# Fitting a minibinder to ribosomal protein uL24

The target was large ribosomal subunit protein uL24, from Bacteroidota.

Target sequence: MIKLHVKKGDNVVVIAGDHKSEQGKVLIVNVEKLTAIVEGVNLVSKHTRPNTENPKGGILKKEAPIHISNLKILDGKGKATRIGRKADEKTGKSVRYSKKTGEVIK

Starting binder sequence: NKRIKEIAKRGKEFFDKLGMSKKDLYSFYESLEYRLNEPEEYEDDPEEYEEIKEAELGLRIYIYDKYFQ

Predicted structure:
Amino acid sequence: MIKLHVKKGDNVVVIAGDHKSEQGKVLIVNVEKLTAIVEGVNLVSKHTRPNTENPKGGILKKEAPIHISNLKILDGKGKATRIGRKADEKTGKSVRYSKKTGEVIK
Amino acid sequence: NKRIKEIAKRGKEFFDKLGMSKKDLYSFYESLEYRLNEPEEYEDDPEEYEEIKEAELGLRIYIYDKYFQ
Repeated sequence: MIKLHVKKGDNVVVIAGDHKSEQGKVLIVNVEKLTAIVEGVNLVSKHTRPNTENPKGGILKKEAPIHISNLKILDGKGKATRIGRKADEKTGKSVRYSKKTGEVIK
Repeated sequence: NKRIKEIAKRGKEFFDKLGMSKKDLYSFYESLEYRLNEPEEYEDDPEEYEEIKEAELGLRIYIYDKYFQ
């Protein structure tokens, strides 16, 4: 299957579906469903009952999950890229890098 | 043949687990085609490209079996 390297905090672009070309920051990743919540992307109206965070309830706009297959990671130069892994020069730990530009992605 | 049956079985297990709507399955399919249209991006890992091709076939079979019979 598709190798999925998306992490919380990554900037991503949507490559397919209704939200194609939209960009945002990954807020949450669901590894079992292979979905992500991307800030400002795939907003839906949700009918919310009163609760401690919203005592009045009502209709709120919330990001709905989007499948990770529809996403590509943006590097520091804003290029949609595949992610590689390499050892960091100083720590020896695995880090992600942009296969398109070679830049390390935090 | 046996290879196609394996791809279909793996696809059914995978996509059933994800529980995607028809609309989302077609979006997933679009994403696979997007990636396959960039074959030069996979010169360093041709096995990954082949896996995407198999996923596309598996998804096509999955959609057919589910909606078209």

Every structure and effect on binding here was computed, so each is a plausible guess and none is a measurement.

## The binder's helix 2 and its neighbours

The first candidate had arginine in place of Lys17, methionine in place of Phe28, alanine in place of Ser31 and isoleucine in place of Glu33. My read on the prediction was a probable gain in affinity, and all four edits were carried forward as the running best.

On helix 2, Met28 kept its predecessor's contact with target Ser69 but exchanged target Ile2 for His67. Ala31 still rested against target Ile15 and Ser69, though without the serine's hydrogen bonds. On helix 1, where the lysine had only grazed the surface, Arg17 hydrogen-bonded with target Glu32 and Lys33. Ile33 made no lasting contact. Elsewhere, binder Glu51 gained a salt bridge to target Lys3, while binder Leu18 left target Leu34 and gained a backbone hydrogen bond to target Lys33. No single edit could take the credit.

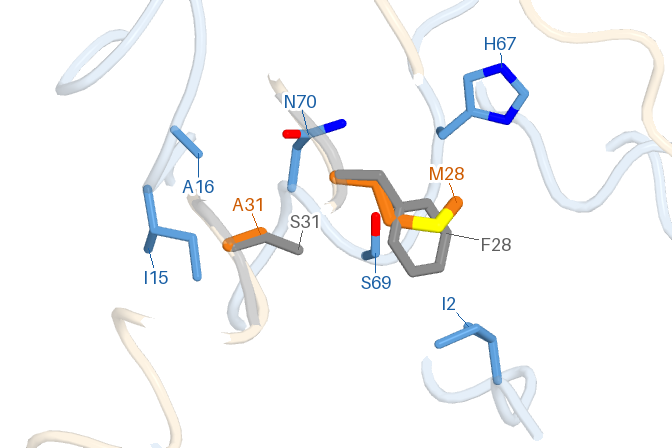
Alanine in place of Ser31 and methionine in place of Phe28, with old side chains gray, new ones orange, and target Ile2, Ile15, His67 and Ser69 blue. Dashes in these pictures mark polar contacts in a single prediction; only those that persist from model to model count as bonds in the text.

The sequence containing phenylalanine in place of Met28, aspartate in place of Tyr34, isoleucine in place of Leu57 and alanine in place of Gly58 was predicted to bind far more loosely than the running best. It could not be placed reliably on the target. Binder Tyr34 had covered target Ile15, a greasy side chain poorly suited to a charged aspartate, so that edit was a reasonable suspect among the four.

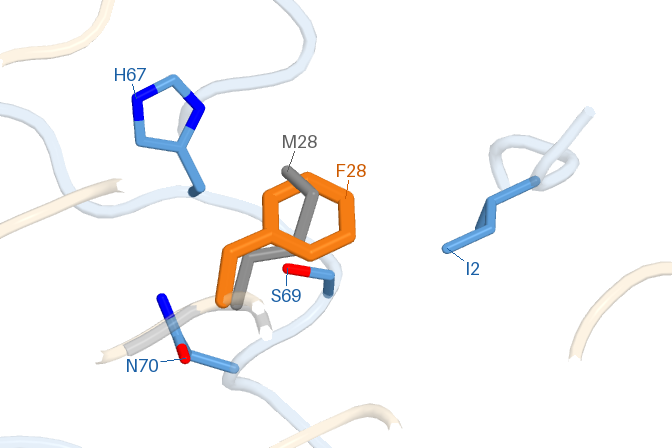
Phenylalanine in place of Met28, beside target Ile2, His67, Ser69 and Asn70.

With leucine in place of Tyr26, the modelled complex held about as tightly as the running best. Neither side chain at this helix 2 position stayed in touch with the target, which probably explained the indifference. Binder Met28 picked up target Ile2 without clear benefit, and the edit was not kept.

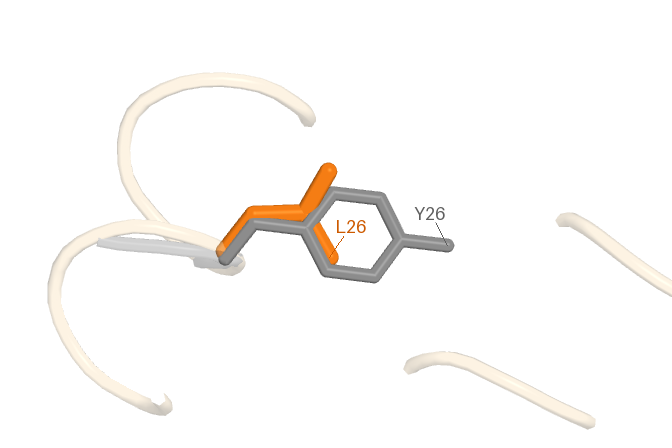
Leucine in place of Tyr26, with no target residue near enough to draw.

## The binder's acidic loop and the face of helix 2

The variant with asparagine in place of Glu41 was predicted to be strongly affinity-lowering. This position, in the loop after helix 2, kept its backbone hydrogen bond to target Arg82, but the neutral amide lost the salt bridge to target Lys100. Farther away, binder Arg17 lost its backbone hydrogen bond to target Lys33. The missing charge beside a basic patch seemed the simplest explanation.

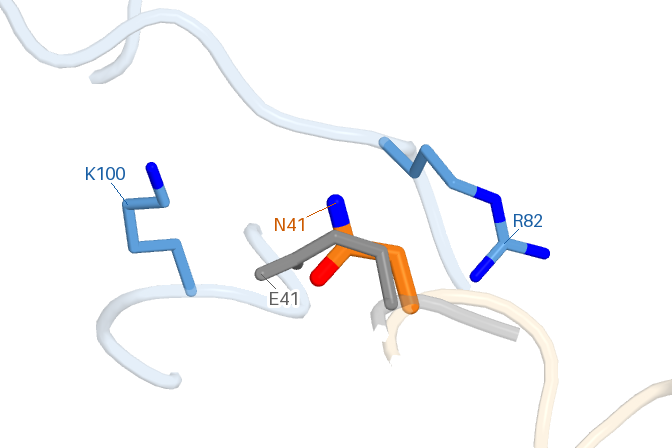
Asparagine in place of Glu41, near target Arg82 and Lys100.

Next came isoleucine in place of Phe14, aspartate in place of Glu30, glycine in place of Ala31 and lysine in place of Glu48. I read this prediction as a large loss in affinity, and no trustworthy bound structure emerged. All four original residues had touched the target: Phe14 at Met1, Ile2 and Leu34, Glu30 at Ala16, Gly17 and Lys20, Ala31 at Ile15 and Ser69, and Glu48 at Arg82. Smaller side chains, a helix-loosening glycine and a positive charge facing arginine could each have contributed.

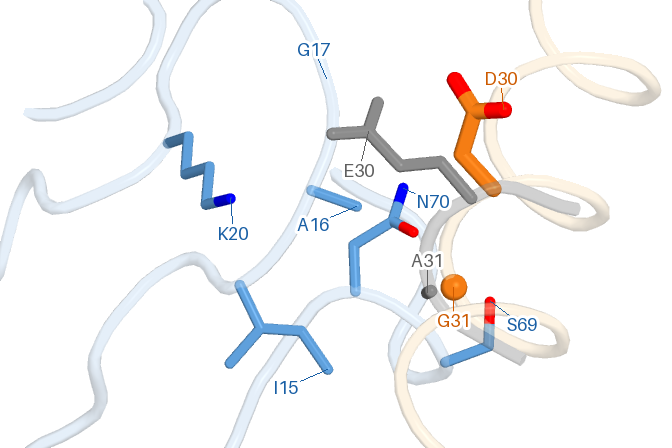
Glycine in place of Ala31 and aspartate in place of Glu30, with target Ile15, Ala16, Gly17, Lys20 and Ser69.

The sequence containing only phenylalanine in place of Met28 was computed to bind more loosely. The ring touched target Ile2 as well as His67 and Ser69, yet binder Glu51 lost its salt bridge to target Lys3. Flexible methionine may have let the helices settle more comfortably than a rigid ring did. This reversal isolated one of the first candidate's edits and supported keeping Met28.

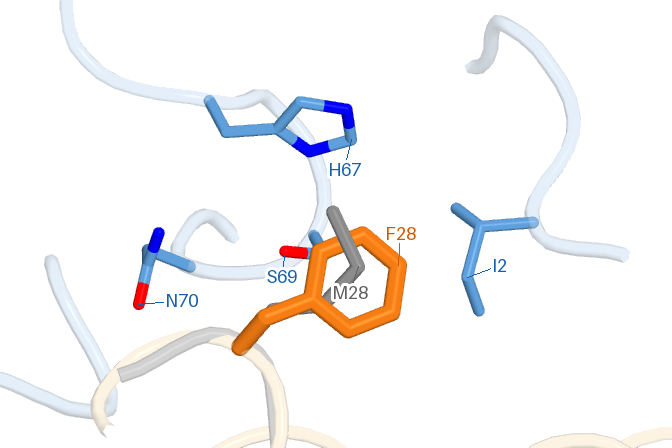
Phenylalanine in place of Met28, shown with target Ile2, His67, Ser69 and Asn70.

The complex with arginine in place of Lys23 was expected to be about as tight as the running best. Both residues reached from helix 2 to form a salt bridge with target Asp18, so either positive group apparently served. The lysine stayed.

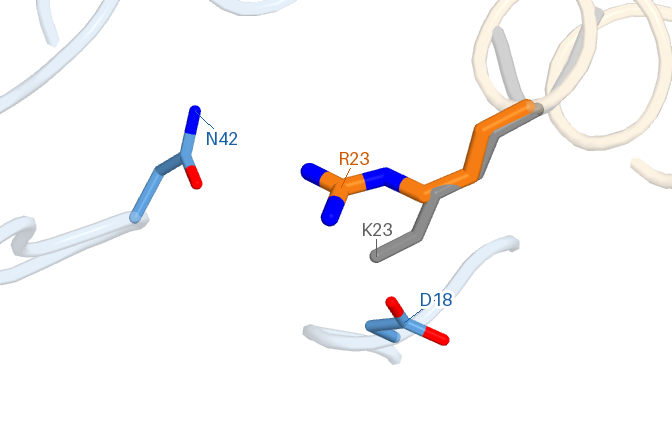
Arginine in place of Lys23, near target Asp18 and Asn42.

A candidate combining arginine in place of Lys23, histidine in place of Asp24, phenylalanine in place of Glu30 and valine in place of Ala55 was modelled as sharply affinity-lowering. Phe30 merely brushed target Ala16, and its ring could supply neither the glutamate's hydrogen bond to the backbone of target Gly17 nor its salt bridge to target Lys20. His24 gave up the aspartate's contact with target His67, and binder Ala31 slipped off target Ser69.

Arg23 held its salt bridge, and Val55 reached target Ile2 in addition to Met1. The polar contacts lost at position 30 looked the likeliest cause, although that edit was not isolated.

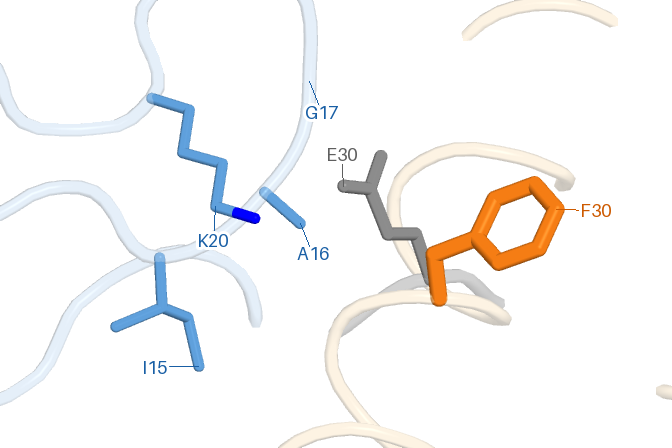
Phenylalanine in place of Glu30, beside target Ile15, Ala16, Gly17 and Lys20.

My read on methionine in place of Glu41 was a steep drop in predicted affinity. The binder's placement was too uncertain to assign new contacts. Methionine offered length but no charge to pair with target Lys100. Together with the asparagine result, this suggested that the loop benefited from the glutamate's acidic tip.

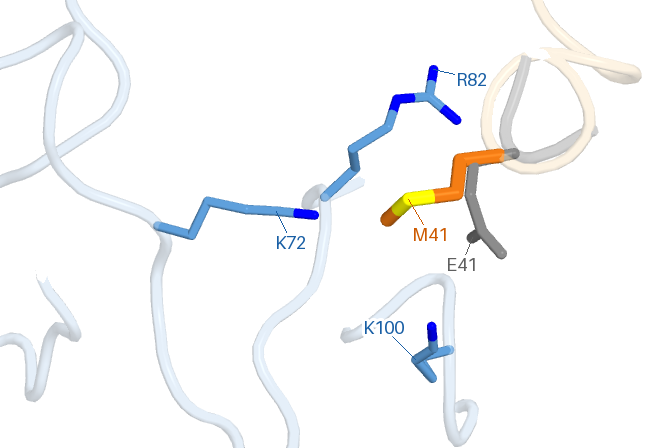
Methionine in place of Glu41, overlaid on the running best's pose, with target Lys72, Arg82 and Lys100.

## The binder's helix 3 and the patch around target Ile15

The sequence containing tyrosine in place of Leu25, isoleucine in place of Leu57, alanine in place of Gly58 and asparagine in place of Asp65 was predicted to bind more tightly. It became the running best, with all four edits retained.

Of these, only Ala58 made steady contact, settling against target Met1, which the glycine had not reached. Alanine also favors a helix more than glycine does, so it may have steadied helix 3, though the other edits could have helped indirectly. Ile57 and Ala58 had also appeared in the second candidate, which pointed to Asp34 and Phe28 as the likelier trouble there.

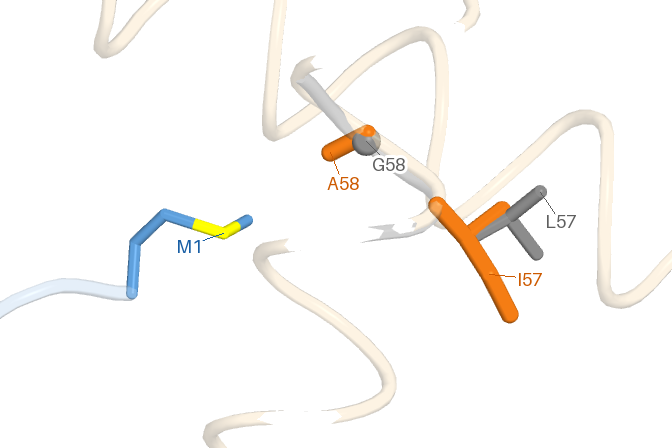
Alanine in place of Gly58 and isoleucine in place of Leu57, with target Met1.

With tyrosine in place of Ala31, the computed complex was far weaker than the running best, and it had no dependable binding arrangement. The alanine's methyl group had sat directly against target Ile15 and Ser69. A bulky ring probably could not fit there without pushing helix 2 away.

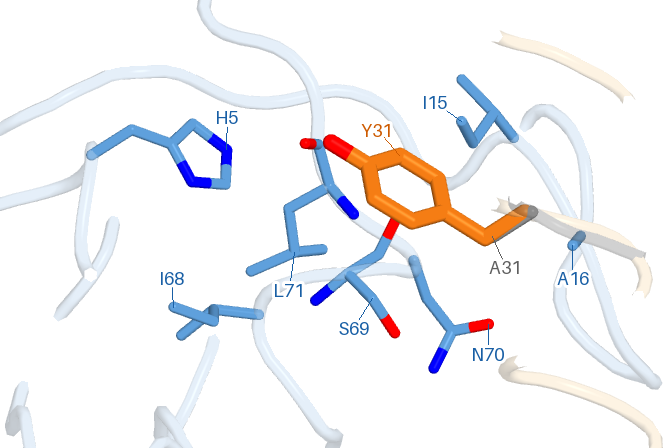
Tyrosine in place of Ala31, overlaid on the running best's pose, among target residues including Ile15, Ile68, Ser69 and Leu71.

The variant with threonine in place of Ser27, asparagine in place of Tyr34, valine in place of Arg35 and methionine in place of Tyr42 was predicted to lower affinity greatly. Arg35 had lain along target Ile15 and hydrogen-bonded to the backbone of target Ser69 and Leu71, whereas the short valine hardly reached Ile15. Thr27 traded a hydrogen bond with target Asn70 for contact with target Ala16, and Asn34 bonded to the backbone of target Ile15 instead of covering that residue. Met42 still leaned on target Arg82.

Binder Glu30 and Glu38 also lost their salt bridges. The damage seemed spread along helix 2, beyond what I could assign to one edit.

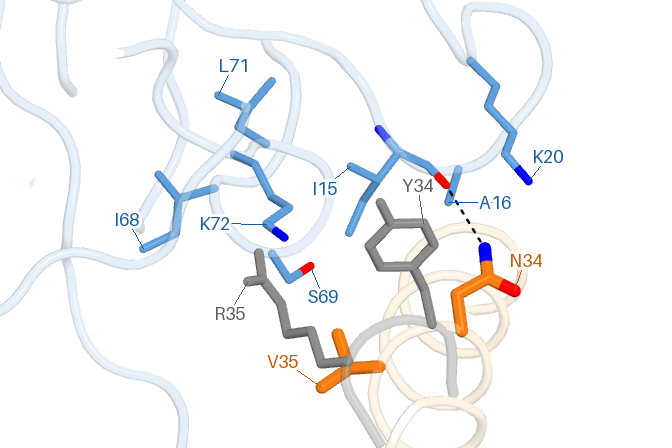
Valine in place of Arg35 and asparagine in place of Tyr34, near target Ile15, Ser69, Leu71 and Lys72.

For asparagine in place of Glu48, my reading of the prediction was a probable loss in affinity. The glutamate had reached from helix 3 to form a salt bridge with target Arg82, which the shorter, neutral asparagine only skimmed. Charge pairing again appeared useful on this part of the target.

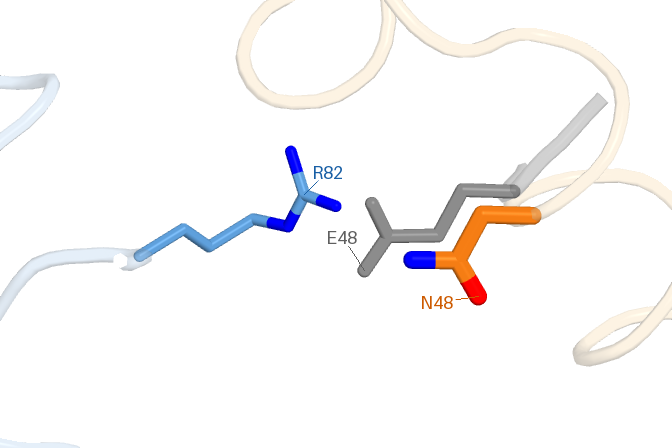
Asparagine in place of Glu48, beside target Arg82.

The sequence containing aspartate in place of Glu30, aspartate in place of Glu41, asparagine in place of Glu48 and glutamate in place of Ala58 was modelled as binding much more loosely. Asp30 kept its charge but lost the bonds to target Gly17 and Lys20. Asp41 kept the backbone bond to target Arg82 but paired with target Lys72 instead of Lys100. Asn48 again lacked its salt bridge, and both Glu58 and binder Ala55 came away from target Met1.

The shorter acids hinted that reach mattered as well as charge, though only Asn48 had been tested alone.

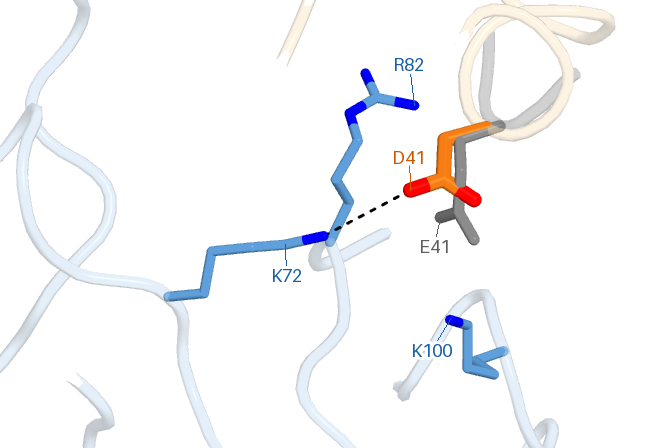
Aspartate in place of Glu41, with target Lys72, Arg82 and Lys100.

## From the binder's loop to its flanking helices

The complex with proline in place of Glu38 was predicted to be tighter than the running best, and this candidate took over that role. The loop position gave up its salt bridge to target Lys72, and the proline had no steady target contact of its own. Binder Glu48, however, gained a salt bridge to target Lys99. Proline restricts the backbone, so it may have held the loop in a shape that better presented the acidic residues beyond it.

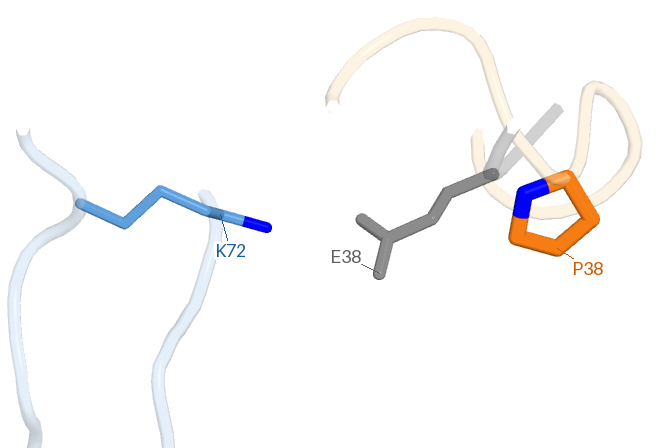
Proline in place of Glu38, near target Lys72.

Methionine in place of Glu54 was computed to be roughly affinity-preserving and was not adopted. Old and new side chains alike only grazed target Met1 from helix 3. A greasier residue apparently offered little at such a glancing contact.

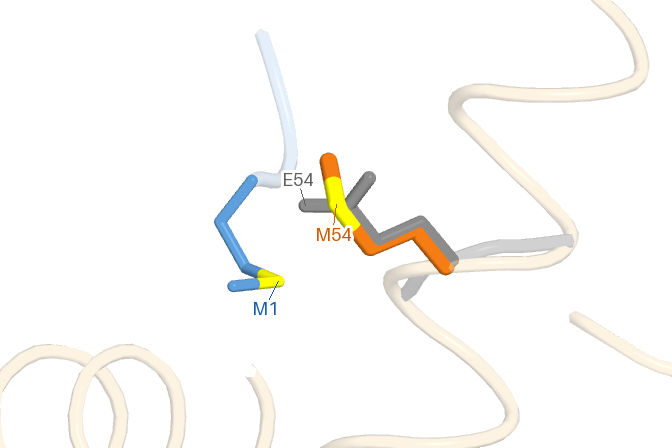
Methionine in place of Glu54, near target Met1.

My read on arginine in place of Glu30 was a large loss in expected affinity. No convincing docked structure was found. The glutamate had rested on target Ala16, accepted a hydrogen bond from the backbone of target Gly17 and paired with target Lys20. Arginine could not accept that bond and would probably repel the lysine. This single edit supported what the phenylalanine and aspartate candidates had suggested: the site favored a long, acidic side chain.

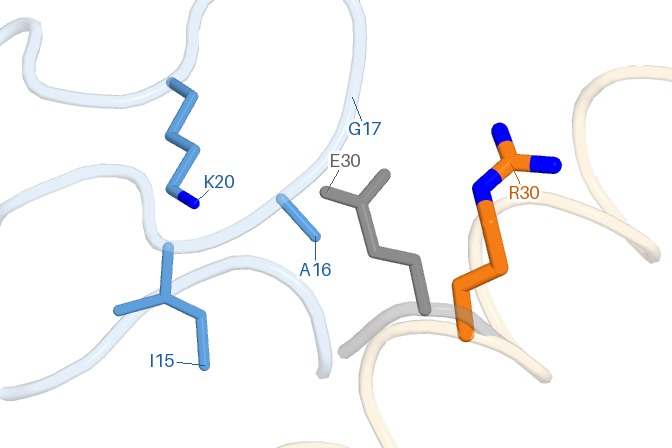
Arginine in place of Glu30, beside target Ile15, Ala16, Gly17 and Lys20.

The sequence containing tryptophan in place of Phe15, proline in place of Met28, arginine in place of Ala31 and phenylalanine in place of Arg35 was predicted to bind far more loosely. Its position on the target remained unresolved. Binder Phe15 and Met28 had both touched target Ile2, and a proline within helix 2 risked distorting it. Arg31 probably crowded target Ile15 and Ser69, while Phe35 could not reproduce the arginine's hydrogen bonds to the target backbone. Any of these might have been enough.

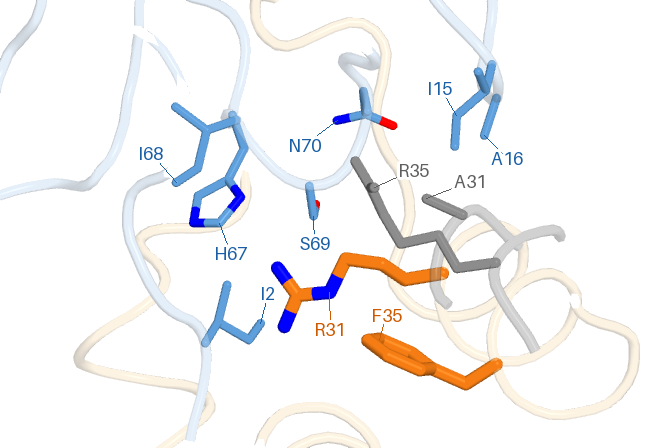
Phenylalanine in place of Arg35 and arginine in place of Ala31, overlaid on the running best's pose, near target Ile2, Ile15, His67 and Ser69.

With glutamine in place of Leu18, arginine in place of Lys23, arginine in place of Glu30 and proline in place of Ala58, the modelled complex was much weaker than the running best. Its geometry was too doubtful to read contacts from. Arg30 alone had already caused a large predicted loss, whereas Arg23 alone had changed little. Replacing the leucine beside target Lys33 and putting proline into helix 3 beside target Met1 may have added to the cost.

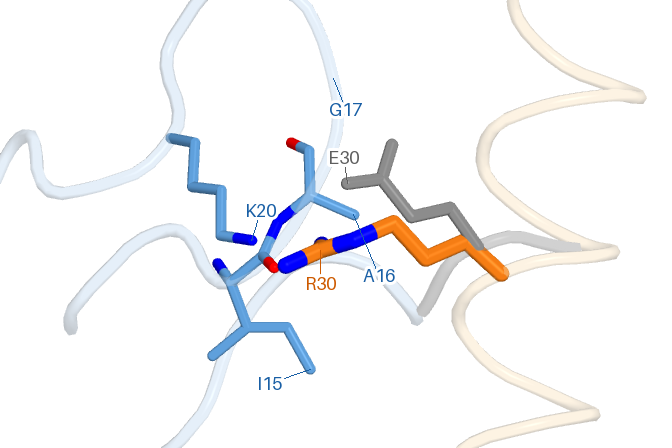
Arginine in place of Glu30, overlaid on the running best's pose, with target Ile15, Ala16, Gly17 and Lys20.

## The whole interface

The best design overall was the candidate that introduced Pro38, and its predicted binding was far better than the starting binder's. It also carried Arg17, Tyr25, Met28, Ala31, Ile33, Ile57, Ala58 and Asn65.

Final binder sequence: NKRIKEIAKRGKEFFDRLGMSKKDYYSMYEALIYRLNPPEEYEDDPEEYEEIKEAEIALRIYIYNKYFQ

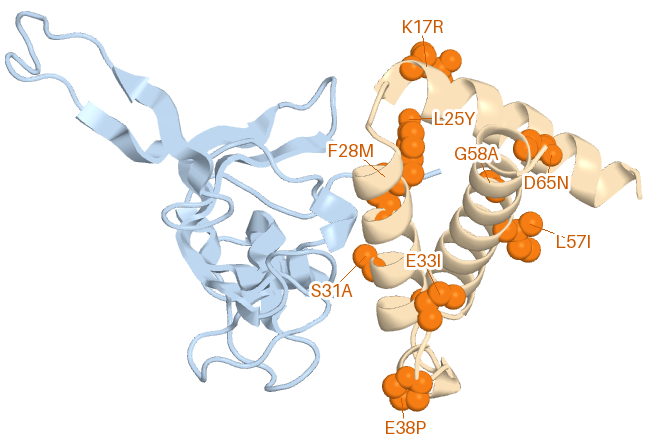
The final complex, with the target pale blue, the binder pale orange and side chains that differ from the start as orange spheres.

On the binder's helix 2, the predictions favored glutamate at position 30 to reach target Gly17 and Lys20, a small alanine at 31 against target Ile15 and Ser69, and methionine over phenylalanine at 28. Either lysine or arginine served at 23, opposite target Asp18. Binder Ser27 and Arg35 supplied hydrogen bonds and Tyr34 covered target Ile15, although these three were only edited in groups.

Toward the target's N terminus, the favored design offered nonpolar side chains, with binder Phe14, Phe15, Ala55 and Ala58 gathered around target Met1 and Ile2. Toward the basic patch at target Arg82 and Lys99, it offered Glu41, Asp44 and Glu48, preceded by proline at 38. Single edits supported both glutamates, even though the earlier bridge from Glu41 to target Lys100 was not among the final contacts.

The predictions argued against bulk at binder position 31, charge reversal at 30, and neutral replacements at 41 or 48. With less certainty, they also disfavored shortening Glu30, replacing Tyr34 or Arg35, and placing proline inside the helices that met the target.